Interviewer: What is the target, and where is the site?

Designer: It is a RelE family toxin from a type II toxin-antitoxin system of Shinella sp. The site spans strands, a short stretch of helix and several loops, including the C-terminal tail.

Interviewer: The target sequence is: MKKVIYSKHVLKAFNQMPADDVRRIRSKFLQYASDPASMANNVKRLQGLEYYRLRVGDWRAIFREDGLIVDVIKVARRDTIYKGIPE

The starting binder, a nanobody numbered sequentially along its chain, is: QVQLQESGGGLVQAGGSLRLSCAASGNTDDIRLTGWYRQAPGKERELVAGIITDGSTVYADSVKGRFTISRDNAKNTVYLQMNSLKPEDTAVYYCAVRVEIDPESLEKFDYWGQGTQVTVSS

What kind of evidence do we have?

Designer: Structures and binding outcomes alike are computed, and none has been measured. Each step is compared with the incumbent, the best design so far.

Interviewer: Is a binder with phenylalanine in place of Arg98, lysine in place of Glu100 and tyrosine in place of Asp110 an improvement?

Designer: No, it's predicted to be a large step backward. In the incumbent, Arg98 forms salt bridges with target Asp66 and Asp71, Asp110 pairs with target Arg64, and Glu100 hydrogen-bonds to the backbone of target Lys8. The variant cannot be placed reliably, perhaps because these CDR3 swaps remove that polar matching.

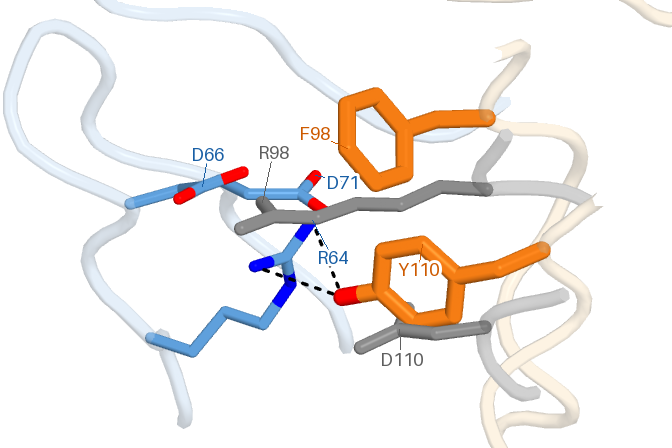
Phenylalanine in place of Arg98 and tyrosine in place of Asp110, with old side chains gray, new ones orange, and target Arg64, Asp66 and Asp71 blue. Dashes in these pictures mark polar contacts in a single prediction; the text counts only contacts that most of the models share.

Interviewer: What happens to binding with tryptophan in place of Leu106?

Designer: It's predicted to improve, so the swap stays. In CDR3, leucine rests against target Tyr51, Ile62, Ile73 and Ile85. Tryptophan leaves Ile73 but adds target Leu46, Leu49, Lys74, Tyr82, Gly84 and Pro86, and hydrogen-bonds to the backbone of target Lys83. Its broad ring probably fills this largely hydrophobic pocket better, outweighing a lost salt bridge between binder Glu104 and target Lys74.

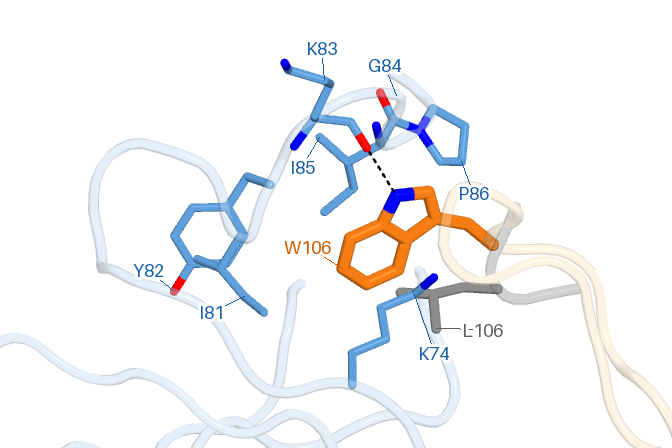
Tryptophan in place of Leu106, with target Lys74 and Ile81 through Pro86.

Interviewer: Predict the consequence of methionine in place of Tyr59 for target engagement.

Designer: Probably no real change. Either side chain at this CDR2 position only grazes target Leu68, so there seems little to gain or lose. The incumbent keeps tyrosine.

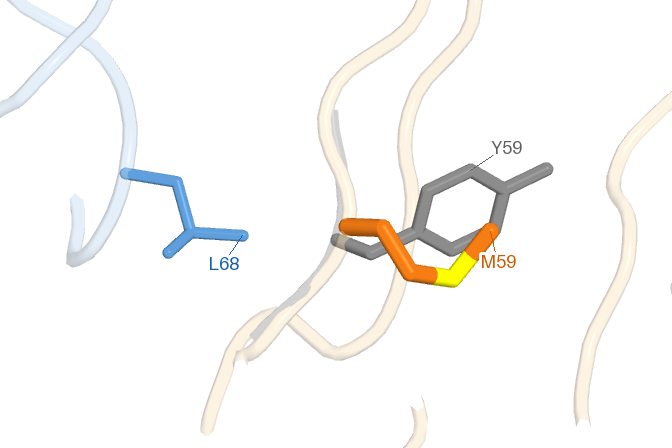
Methionine in place of Tyr59, with target Leu68.

Interviewer: Does aspartate in place of Arg98 improve on the incumbent?

Designer: No, predicted binding is far weaker. Aspartate pairs with target Arg64, relieving a close approach of positive charges, but gives up the bridges to target Asp66 and Asp71 and puts a negative charge beside the latter. The acidic pair appears to decide which charge belongs here.

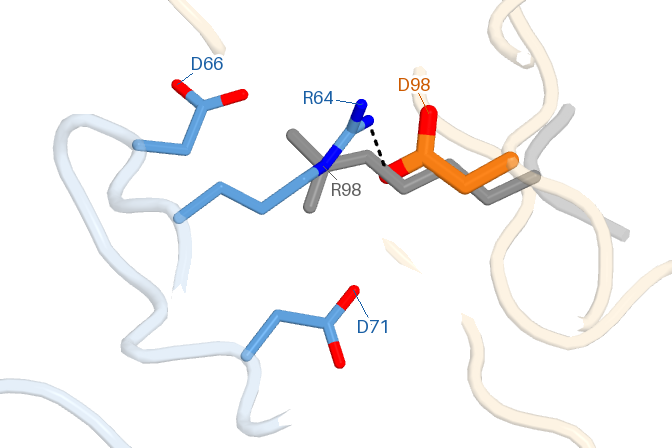
Aspartate in place of Arg98, with target Arg64, Asp66 and Asp71.

Interviewer: What happens with isoleucine in place of Trp106, proline in place of Lys108 and isoleucine in place of Asp110?

Designer: Modelled binding gets much weaker. The binder loses tryptophan's pocket contacts, lysine's packing against target Glu50 and aspartate's bridge to target Arg64. None of the replacements makes a lasting contact, and their shares of the damage can't be separated.

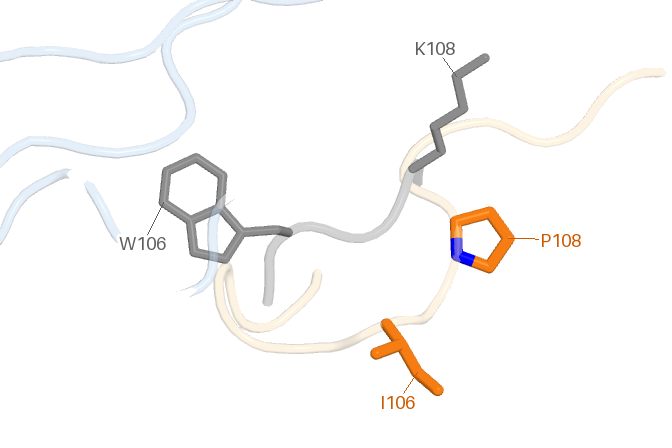
Isoleucine in place of Trp106 and proline in place of Lys108, with the old binder laid onto the new pose and no target residue near enough to draw.

Interviewer: What do you predict for glutamine in place of Leu33?

Designer: Probably far weaker engagement. This CDR1 leucine lies against target Ile69, and with glutamine no dependable binding arrangement emerges. A polar amide is likely a poor partner for that hydrophobic strand residue, which suggests that even a small contact can matter greatly.

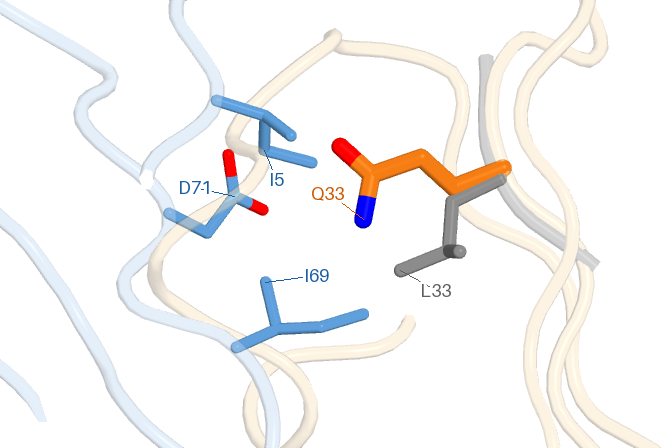
Glutamine in place of Leu33, laid onto the earlier design's pose, with target Ile5, Ile69 and Asp71.

Interviewer: Is it an improvement to put glutamine in place of Ile101, proline in place of Asp102 and aspartate in place of Glu104?

Designer: Yes, a predicted improvement, and all three carry forward. Their own contacts don't explain it: position 101 loosens against target Ile73, proline has no stable partner, and aspartate only brushes target Lys74. However, binder Glu100 gains packing on target Ser7 and a hydrogen bond to the backbone of target His9, while binder Trp106's backbone bonds to target Tyr51. Together the swaps may settle CDR3 into a better shape.

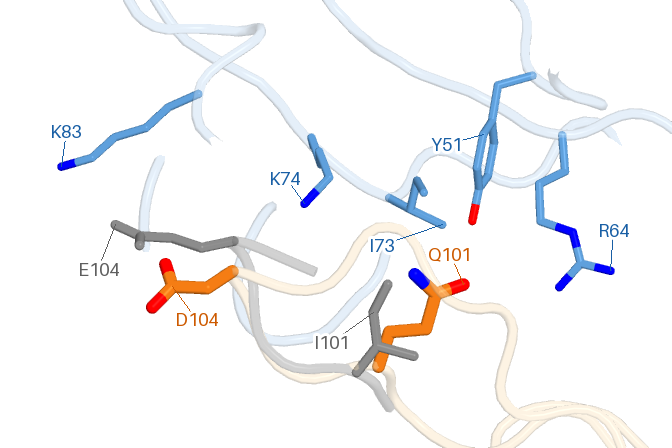
Glutamine in place of Ile101 and aspartate in place of Glu104, with target Tyr51, Arg64, Ile73, Lys74 and Lys83.

Interviewer: What if we go with threonine in place of Leu33, aspartate in place of Glu100 and tryptophan in place of Pro103?

Designer: Binding is expected to weaken. Threonine loses target Ile69. Aspartate gains a salt bridge to target Lys8 but drops the bonds to the backbone of Lys8 and His9, plausibly because it is one carbon shorter. Tryptophan keeps proline's contacts, though no swap is isolated here.

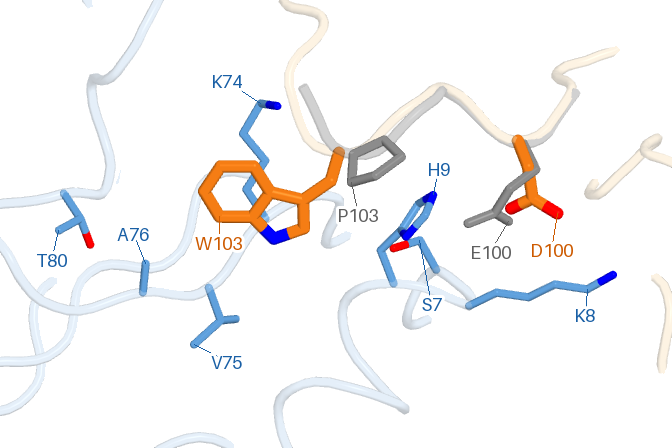
Aspartate in place of Glu100 and tryptophan in place of Pro103, with target Ser7, Lys8, His9 and Lys74.

Interviewer: Predict the consequence of alanine in place of Arg98, arginine in place of Ser105 and asparagine in place of Asp110.

Designer: Probably much weaker engagement. Alanine cannot bridge to target Asp66 and Asp71, and neutral asparagine lets go of target Arg64. Position 105 still bonds to target Lys74 through its backbone, so the missing charge pairs are the likelier cause.

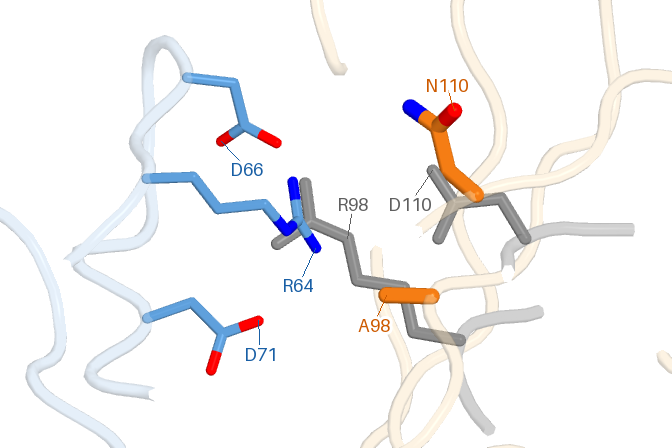
Alanine in place of Arg98 and asparagine in place of Asp110, with target Arg64, Asp66 and Asp71.

Interviewer: Do valine in place of Tyr59, tryptophan in place of Pro103 and tyrosine in place of Trp106 improve on the incumbent?

Designer: No, the prediction is a step backward. Tyrosine stays in the pocket and finds new hydrogen bonds, but loses target Leu46, Tyr82, Pro86 and the Lys83 backbone. Position 103 loses its backbone bond to target Lys74, while valine still just skims target Leu68. A smaller ring may fill the pocket less well, but the swaps act together.

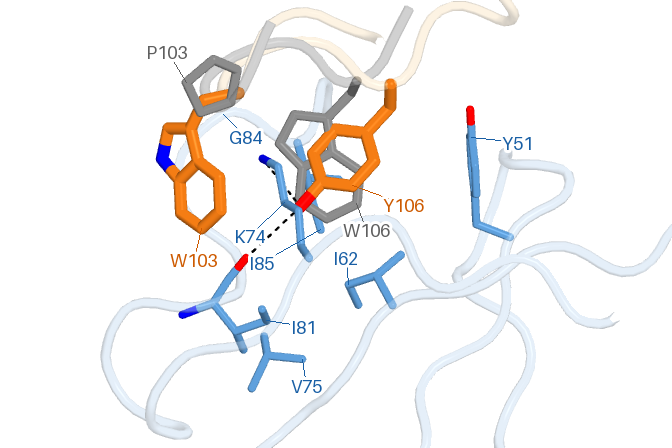
Tyrosine in place of Trp106 and tryptophan in place of Pro103, with target Tyr51, Ile62, Lys74, Ile81 and Ile85.

Interviewer: What happens with phenylalanine in place of Leu33, aspartate in place of Thr53 and lysine in place of Asp104?

Designer: Predicted binding improves, making this the incumbent. Phenylalanine preserves the hydrophobic contact with target Ile69. Position 53 in CDR2 still lacks a steady partner, and position 104 still hardly meets target Lys74. Elsewhere, binder Ala60 settles against target Leu68, and binder Lys108 no longer brings its charge close to target Arg64. Those shifts may help, but no single swap earns the credit.

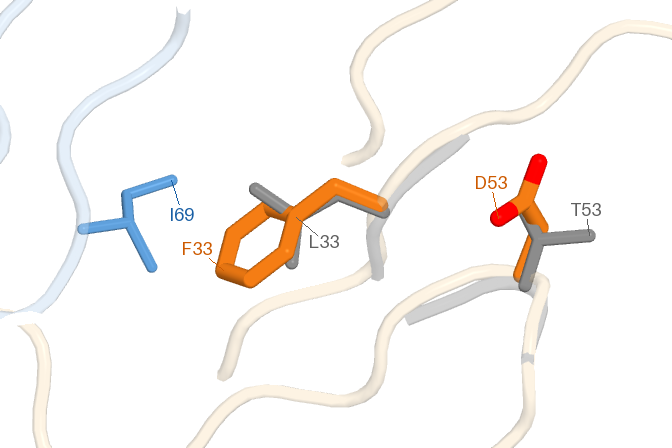
Phenylalanine in place of Leu33 and aspartate in place of Thr53, with target Ile69.

Interviewer: What is the forecast for alanine in place of Pro102?

Designer: Weaker engagement is expected. Both residues make only glancing contact near target His9, so direct packing explains little. Proline's ring may hold CDR3 in a useful shape, and with alanine, binder Lys108 again nears the like charge of target Arg64.

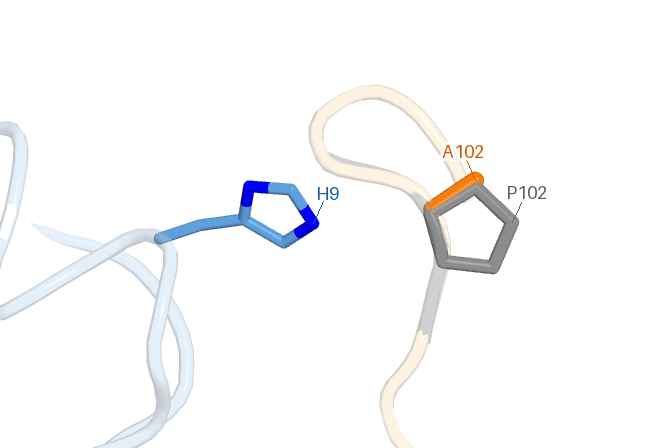
Alanine in place of Pro102, with target His9.

Interviewer: Is the binder improved by proline in place of Asp30, methionine in place of Tyr59 and leucine in place of Glu100?

Designer: No, it's a large predicted setback. Proline removes a CDR1 salt bridge to target Lys8. Leucine still touches target His9, but its hydrocarbon side chain cannot make glutamate's hydrogen bonds to that helix. Methionine alone is about neutral in an earlier step, which points toward the two lost acids.

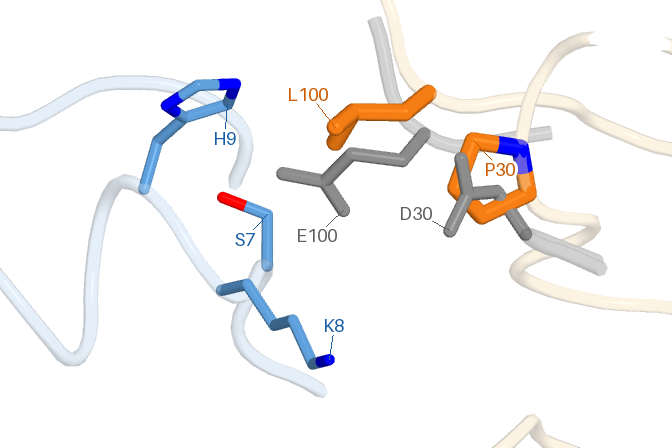
Leucine in place of Glu100 and proline in place of Asp30, with target Ser7, Lys8 and His9.

Interviewer: How does binding respond to aspartate in place of Ser56, asparagine in place of Glu100 and tyrosine in place of Pro103?

Designer: It's computed to get weaker, despite a new salt bridge from the CDR2 aspartate to target Lys3. Asparagine keeps the bond to target Lys8's backbone but loses those to target His9. Tyrosine gives up proline's packing on that histidine and its backbone bond to target Lys74. The CDR3 losses apparently outweigh the gain.

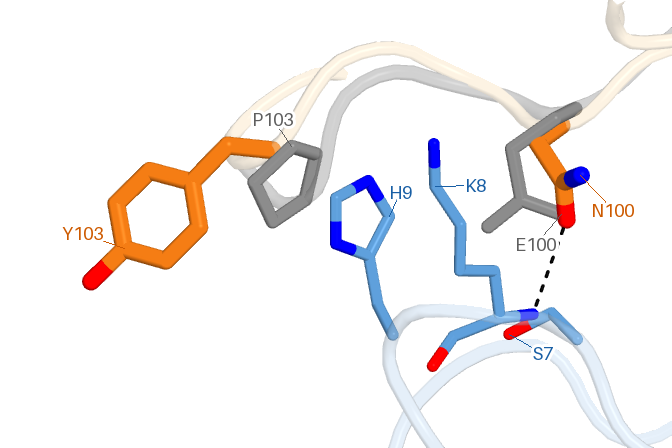
Asparagine in place of Glu100 and tyrosine in place of Pro103, with target Ser7, Lys8 and His9.

Interviewer: Predict the effect of aspartate in place of Val58, leucine in place of Tyr59 and leucine in place of Trp106.

Designer: Probably far weaker engagement. Valine in CDR2 nestles against target Lys3, Leu68 and Ile69; aspartate keeps only Leu68 and brings charge to a greasy surface. Leucine at 106 loses most of the target's tail, while position 59 stays peripheral. Poorer packing at both patches likely contributes.

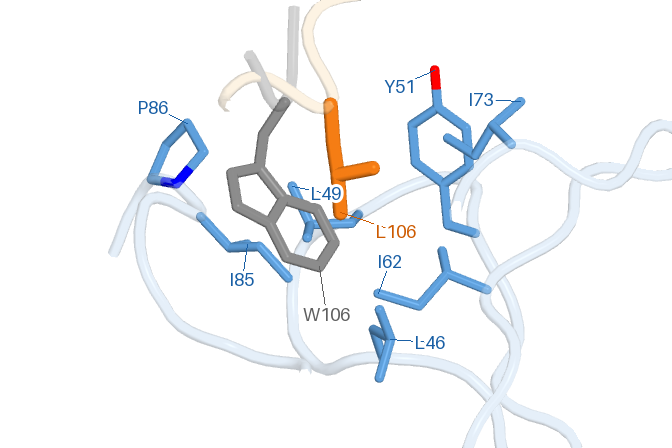
Leucine in place of Trp106, with target Leu49, Tyr51, Ile62, Ile73, Ile85 and Pro86.

Interviewer: Is threonine in place of Gln101 an improvement?

Designer: No, modelled binding is weaker. Both residues bond to target His9 through their backbone, but in this incumbent glutamine also hydrogen-bonds to target Tyr51. Threonine loses that bond, presumably for lack of reach.

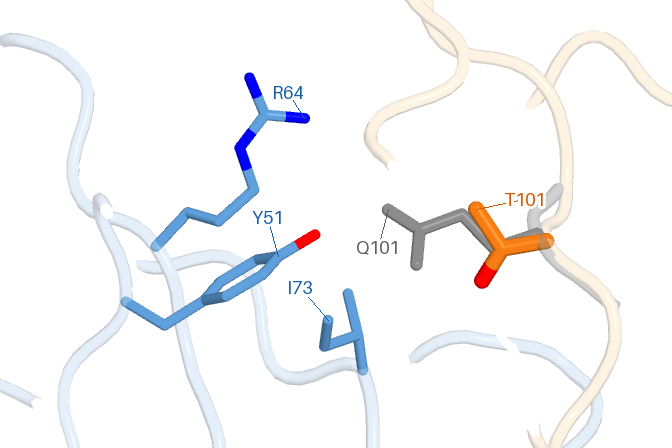
Threonine in place of Gln101, with target Tyr51, Arg64 and Ile73.

Interviewer: Which design comes out best overall?

Designer: The incumbent carrying Phe33, Asp53, Gln101, Pro102, Lys104 and Trp106. It is predicted to bind far better than the start, with a confidently modelled interface. Its sequence is: QVQLQESGGGLVQAGGSLRLSCAASGNTDDIRFTGWYRQAPGKERELVAGIIDDGSTVYADSVKGRFTISRDNAKNTVYLQMNSLKPEDTAVYYCAVRVEQPPKSWEKFDYWGQGTQVTVSS

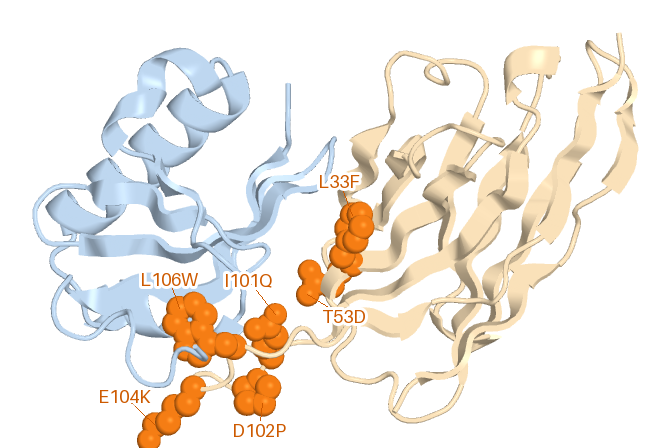
The whole final complex, with the target pale blue, the binder pale orange and side chains that differ from the start as orange spheres.

Interviewer: So what does this target want from a binder?

Designer: The predictions favor a CDR3 that combines matched charges with broad packing. That means arginine at 98 for target Asp66 and Asp71, aspartate at 110 for target Arg64, glutamate at 100 to reach target Lys8 and His9, and tryptophan at 106 for the pocket beside the tail. Glutamine at 101 adds a bond to target Tyr51, and proline at 102 may steady the loop. Outside CDR3, they favor hydrophobic side chains at 33 and, less certainly, 58, against target Ile69.

They disfavor polar residues on that hydrophobic patch, an acid at 98 and smaller side chains at 106. Shortening or neutralizing binder Glu100, or replacing binder Pro103 or Asp110, also looks costly, though that evidence comes only from combined swaps.